Researcher: The target is a globin from an unclassified Acidovorax, possibly one domain of a larger protein. The site combines helices and loops, and our binder is a nanobody, numbered sequentially along its chain.

Target: MPGGPVAAGLRGPAPAGLYQALGEQEGIARLMDDLVERAVKDPRIGPIFQESFKQTKPQALKDSLTAQICLLAGGPCEYDGVDMQSAHMNMKIDKSHFNALVELLQDAMDARRIPFTQQNRLLALLAPMHRDIITVR

Starting nanobody: EVQLQASGGGLVQAGGSLRLSCAASRSFLFPFSSGWYRQAPGKQRELVASISMNGRTKYPDSVKGRFAISRDNAENTVYLQMNSLKPEDTAVYYCNTEYFFNQSFWGQGTQVTVSS

A model of the two together, with the target as the first chain:
Amino acid sequence: MPGGPVAAGLRGPAPAGLYQALGEQEGIARLMDDLVERAVKDPRIGPIFQESFKQTKPQALKDSLTAQICLLAGGPCEYDGVDMQSAHMNMKIDKSHFNALVELLQDAMDARRIPFTQQNRLLALLAPMHRDIITVR
Amino acid sequence: EVQLQASGGGLVQAGGSLRLSCAASRSFLFPFSSGWYRQAPGKQRELVASISMNGRTKYPDSVKGRFAISRDNAENTVYLQMNSLKPEDTAVYYCNTEYFFNQSFWGQGTQVTVSS
């Protein structure tokens, strides 16, 4: 895979040390637990999560998010949308929802004492998705 | 509005091949998963191929060995190569792509008809 799709996006540039800085799979899972707890209580984004939970158990969403963050951070996790598709049915997120999620993620990372520099590395990986999500709206 | 457009369908004789393409209206840099699904009249939509962010592919037994999913990140396009087609493969084929928070984007379908 040198020089192929991996070099262009999936593996390069791999964010050296970010997976470990987030606490590896277990740490990322705890971070996602915290994020989802904050999100369901937040008036800006909570209704979207509560609507999703009518059809999906919260743990299934947490597991999916853990896999996604793990992969973004260069970890060894796998994400197979097929097996998790029912857990994430068509959550419609606009710009304000995404901004709220970023704020809550920062709060969760602060609460878990993740250094600010590592928080920013993770947020930089999410930024391109903000543009793609917003264009749906 | 971001949309996925599936194309490449058509009428083909049993045993033939088709290559489907799924192109996004805007660039998707890091999809967590892309897949192809099909739906025959009166049946539920079913998965026929998926490819994960790290390149791992999955297929149901009904198409394994005959269908191959691939992607071209430079062209922001996902392909489905369908070989050894059977009348049972007749369906509308849809593609999807999943992003963070499993935002799912679905294409309009492309008809594949396999005659005996």

Modeller: All structures and binding changes here are computed from modelled interfaces, and none is measured. Each step mutates the parent, the best nanobody so far.

Researcher: Is N102D, in CDR3, a gain-of-affinity substitution?

Modeller: No, predicted affinity falls. Asn102 hydrogen-bonds to target Ser64 and Gln68, whereas the aspartate variant cannot be placed reliably. Swapping a hydrogen-bond donor for a negative charge may be responsible.

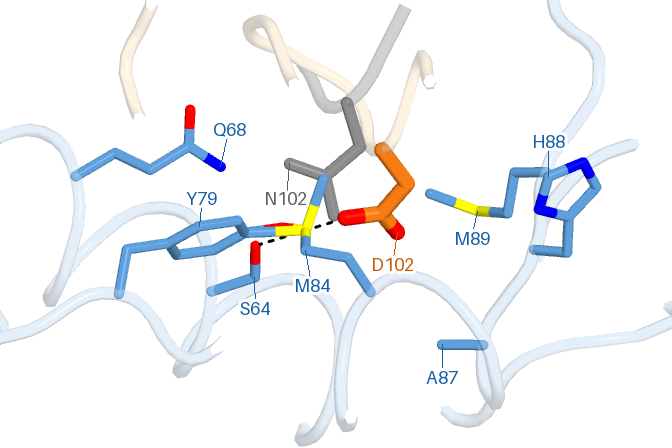
N102D near target Ser64 and Gln68, with the old side chain gray, the new one orange and target residues blue. Only one of the repeated predictions is pictured each time, with dashes for its possible hydrogen bonds; only those that persist from model to model count as bonds in the text.

Researcher: Are S33T, F101G and F105L deleterious to binding?

Modeller: Yes, they are predicted to be, and the binding mode becomes uncertain. In the parent, Ser33 meets target Tyr79, Phe105 meets target Val136, and Phe101 sits against target Leu65, Ile93 and Leu101. Glycine would vacate that hydrophobic pocket, though no mutation is isolated.

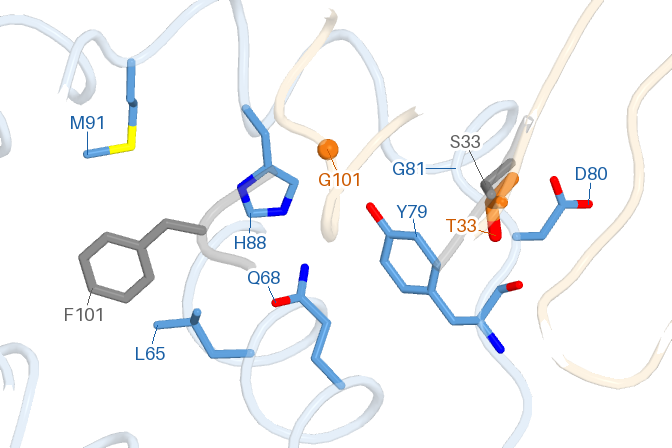
F101G and S33T laid onto the parent's pose, near target Leu65 and Tyr79.

Researcher: Do F32Y and F101D improve complementarity?

Modeller: No, modelled binding worsens, with no dependable pose. Phe32 in CDR1 lies against target Gln68, Leu71, Leu72, Tyr79 and Met129. Adding a hydroxyl there or burying a charge at binder position 101 could each be costly.

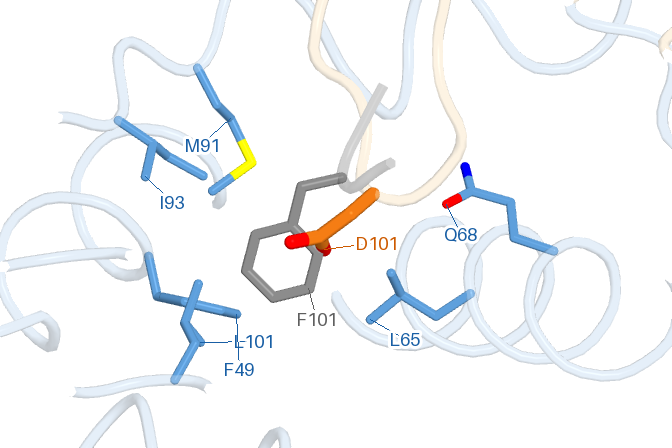
F101D laid onto the parent's pose, near target Leu65, Ile93 and Leu101.

Researcher: Does S27N leave binding unchanged?

Modeller: Yes, essentially, in the prediction. Both side chains only graze target Asp132, so the parent stays.

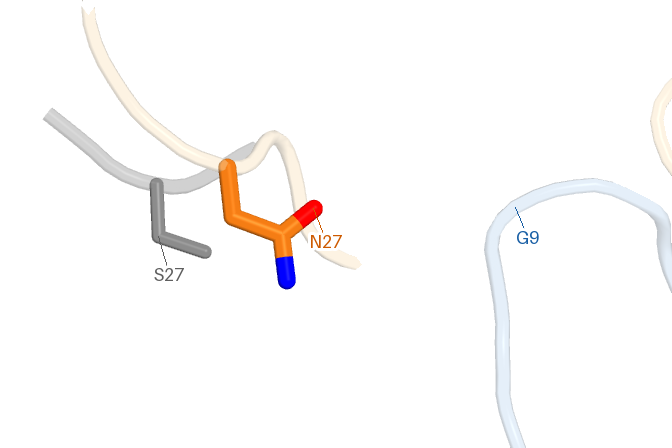
S27N with target Gly9.

Researcher: Does F30T gain affinity?

Modeller: Yes, predicted affinity improves, and this becomes the parent. Phe30 skims target Leu10 and Met129, while threonine skims target Gly9 and Leu10. Binder Leu29 now reaches target Met129 and Ile133, so removing the ring may let CDR1 settle, although binder Tyr99 loses target Asp132.

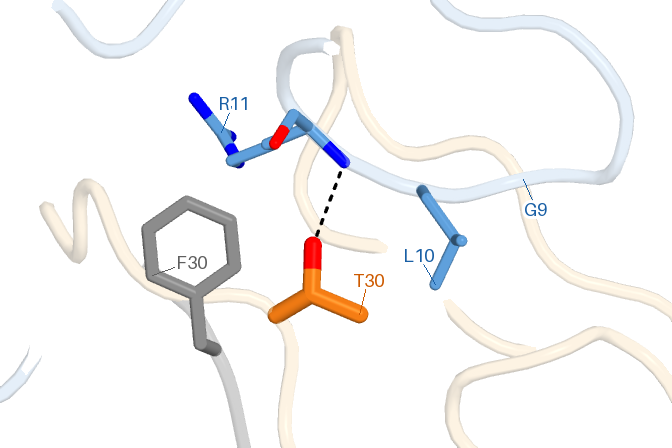
F30T near target Gly9, Leu10 and Arg11.

Researcher: Are S27T and R56F deleterious?

Modeller: No, they are predicted to be about neutral, and are not kept. Thr27 gains a hydrogen bond to target Asp132, while Phe56 in CDR2 still touches target Glu78 but loses arginine's salt bridge. The effects may cancel.

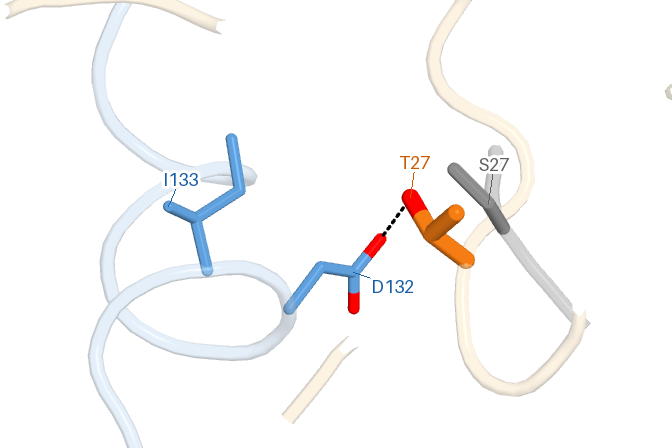
S27T beside target Asp132 and Ile133.

Researcher: Do G55H and N102R make a better fit?

Modeller: No, computed binding hardly changes, so the parent stays. Neither residue at binder position 55 engages the target steadily. Arg102 trades hydrogen bonds to target Ser64, Gln68 and Tyr79 for one to Ser86 and packing against Leu61 and Met91, apparently an even exchange.

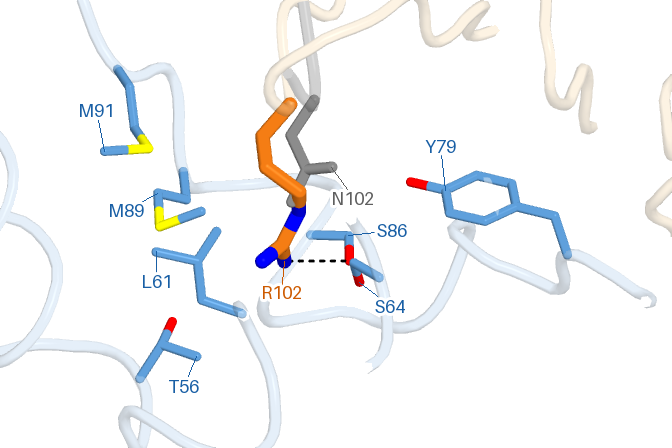
N102R among target Leu61, Ser64, Ser86 and Met91.

Researcher: Do N54R, F101L and Q103I leave binding unchanged?

Modeller: No, predicted binding goes up, and all three carry forward. Asn54 hardly reaches the target, but Arg54 lies along target Leu71 and Pro76, hydrogen-bonds to Gly75's backbone and pairs with Glu78, which loses its salt bridge to binder Arg56. Binder Leu101 keeps the backbone bond to target Gln68 but packs less widely, and Ile103 gives up a bond to target Met91. Arginine is a plausible contributor, though its effect is not isolated.

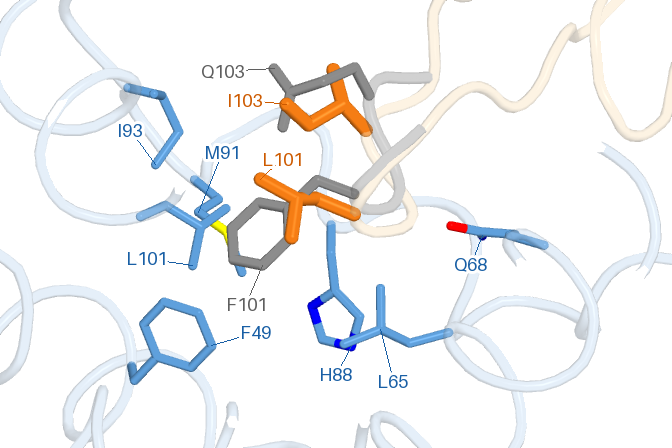
F101L and Q103I near target Leu65, Met91, Ile93 and Leu101.

Researcher: Do the reversions T30F and L101F raise affinity?

Modeller: No, they reduce predicted affinity sharply. Phe30 gains a backbone bond to target Gly9, and Phe101 adds contact with target Leu65. Meanwhile binder Phe100 loses that leucine, and binder Ser33 loses target Tyr79. The rings may displace their neighbours, but the contacts do not explain so large a drop.

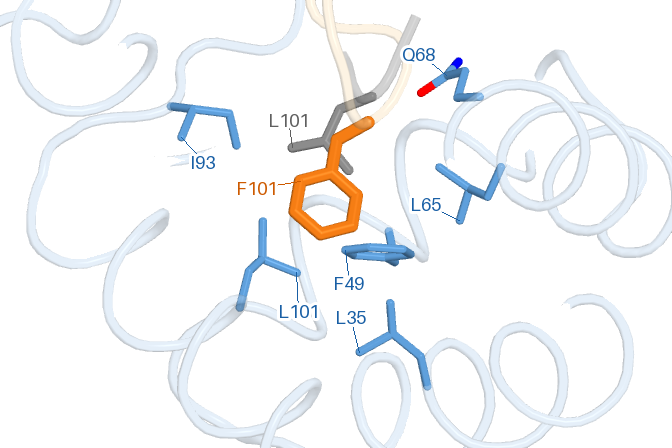
L101F near target Phe49, Leu65 and Leu101.

Researcher: Are F32T, R54M and S104V harmful?

Modeller: Yes, the predicted loss is large, and the pose shifts. Thr32 gives up phenylalanine's packing on target Leu71 and Leu72. Met54 retains target Leu71 but loses the polar links to Gly75 and Glu78, while Val104, like serine, makes only glancing contact. Either loss could matter.

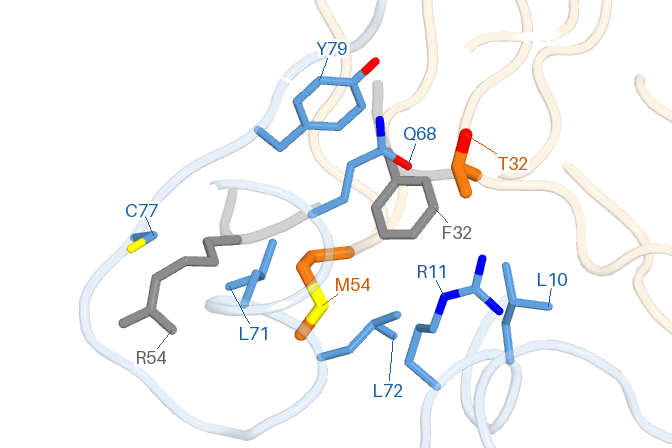
F32T and R54M near target Gln68, Leu71, Leu72 and Tyr79.

Researcher: Do S33L and E98V improve complementarity?

Modeller: Yes, modelled binding improves, giving a new parent. Leu33 extends serine's contact with target Tyr79 to Asp80. Val98 still packs against that tyrosine, without glutamate's hydrogen bond. Nonpolar neighbours probably suit the ring, and removing a negative charge near target Asp80 may help. The Glu78 salt bridge also passes from binder Arg54 back to Arg56.

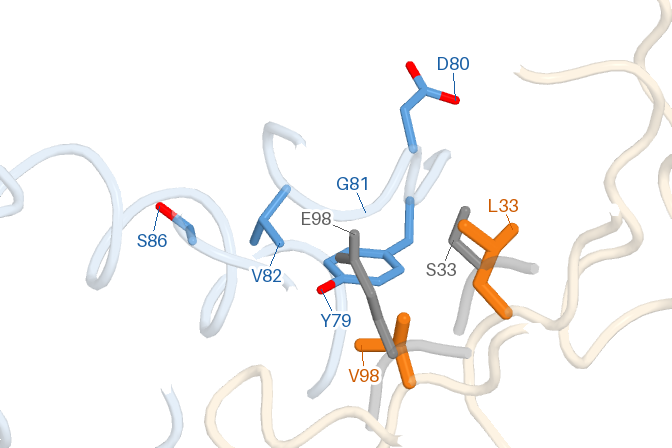
S33L and E98V around target Tyr79 and Asp80.

Researcher: Does L29V leave binding as it is?

Modeller: Yes, roughly, by prediction, and it is not kept. The shorter valine holds target Met129 but loses Pro128 and a backbone bond to Asp132, suggesting those are dispensable.

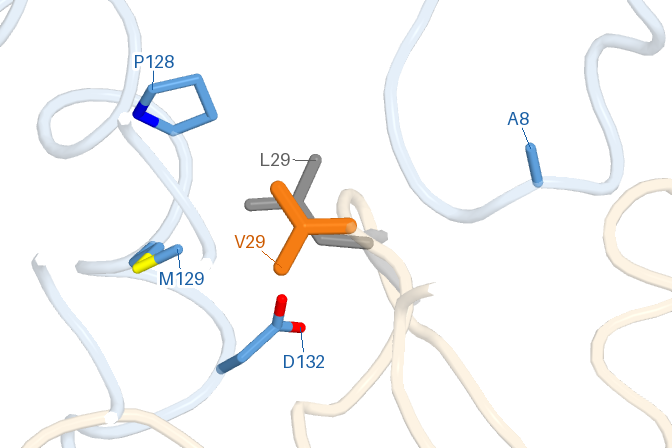
L29V near target Pro128, Met129 and Asp132.

Researcher: Are R54N, S104R and F105S a gain in affinity?

Modeller: No, expected affinity drops. Asn54 keeps target Leu71 but loses Leu10 and the bond to Gly75. Arg104 lacks serine's bond to the backbone of target Ala87, and Ser105 gives up the ring's contact with target Thr135. Their separate costs are unknown.

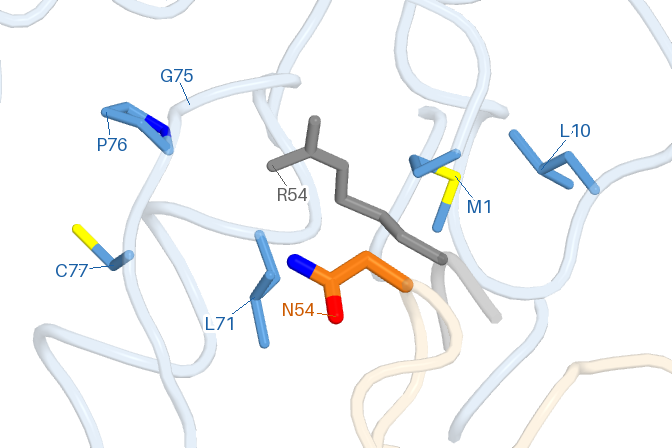
R54N near target Leu10, Leu71 and Gly75.

Researcher: Is F32L deleterious?

Modeller: Yes, it is predicted to be. Leucine keeps target Gln68, Leu72 and Tyr79 but loses Leu71 and Met129, and the pose moves. With Tyr and Thr also appearing in poorer variants, this suggests the patch needs a broad, wholly nonpolar ring.

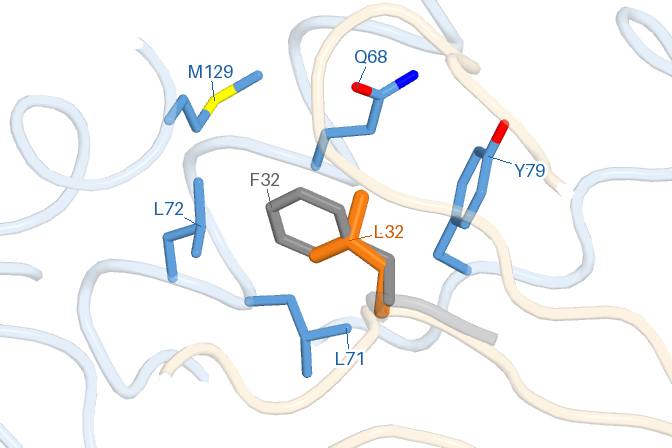
F32L among target Leu71, Leu72, Tyr79 and Met129.

Researcher: Do T30F and L33T improve the fit?

Modeller: No, modelled binding worsens. In this parent, Thr30 touches target Ala7 and hydrogen-bonds to Ala8's backbone, and phenylalanine does neither. Thr33 keeps target Tyr79 but exchanges Asp80 for Val82. The result agrees with the earlier preference for Thr30, though both mutations may contribute.

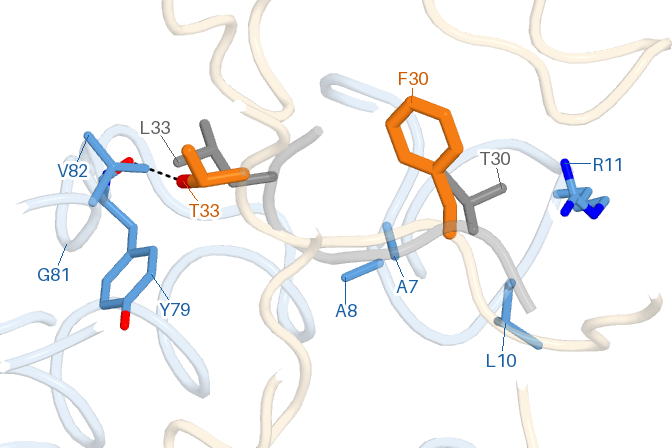
T30F and L33T near target Ala7, Ala8 and Tyr79.

Researcher: Do L33W, V98F and Y99H leave binding unchanged?

Modeller: No, predicted binding goes down. Trp33 and Phe98 spread beyond target Tyr79 to Gly81, and His99 preserves tyrosine's contacts with target Gln68 and Asp132. Yet binder Phe28 loses target Arg131 and Asp132, and binder Phe100 loses target Ile69. The added bulk may unseat the loops.

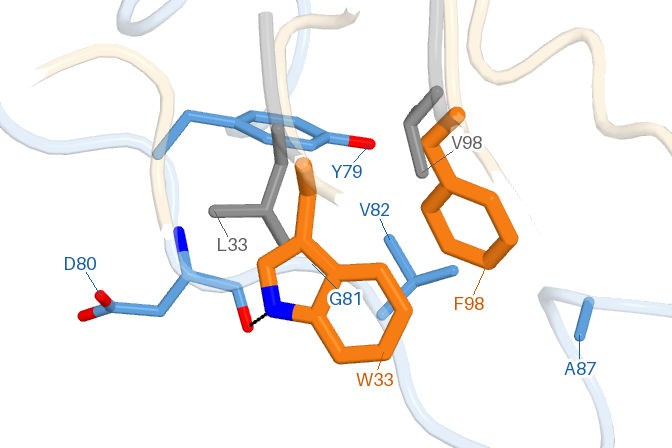
L33W and V98F near target Tyr79, Gly81 and Val82.

Researcher: Is N102S a gain-of-affinity substitution?

Modeller: No, it lowers predicted affinity. Serine keeps the hydrogen bond to target Tyr79 but loses Ser64, Gln68 and Val82. It is probably too short, whereas the longer arginine can find other partners.

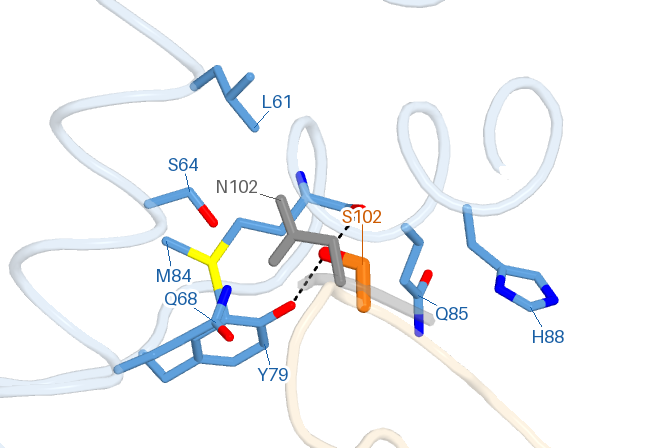
N102S near target Ser64, Gln68 and Tyr79.

Researcher: Which design is best overall?

Modeller: The one carrying F30T, S33L, N54R, E98V, F101L and Q103I. It is predicted to bind far better than the start, with a confidently modelled interface.

Final nanobody: EVQLQASGGGLVQAGGSLRLSCAASRSFLTPFLSGWYRQAPGKQRELVASISMRGRTKYPDSVKGRFAISRDNAENTVYLQMNSLKPEDTAVYYCNTVYFLNISFWGQGTQVTVSS

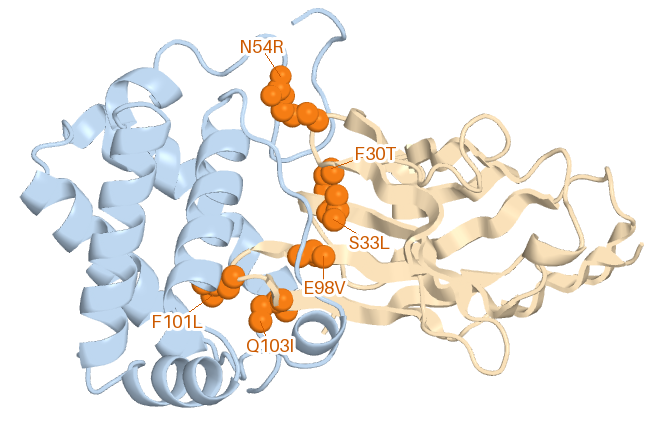
The final complex, with the target pale blue, the binder pale orange and side chains that differ from the start as orange spheres.

Researcher: What does this target want from a binder?

Modeller: The predictions favor a hydrophobic core, with binder Phe32 over target Leu71, Leu72 and Met129, and binder Leu101 against target Leu65, Ile93 and Leu101. Binder Phe100 packs alongside, though it is never varied. Binder position 102 seems to need a hydrogen-bond donor with enough reach, such as asparagine.

Around that core, they favor a small threonine at binder position 30 and, on the evidence of combined mutations, moderate aliphatic side chains at 33 and 98 and arginine at 54. Binder Arg56 and Lys58 complement target Glu78 and Asp80, while binder positions 27 and 29 tolerate conservative changes.

They argue against shrinking binder Phe32, against aspartate or serine at 102 and, less directly, against glycine or aspartate at 101 and paired aromatic rings at 33 and 98. Extra contacts at a mutated residue can still accompany weaker predicted binding when other residues lose theirs.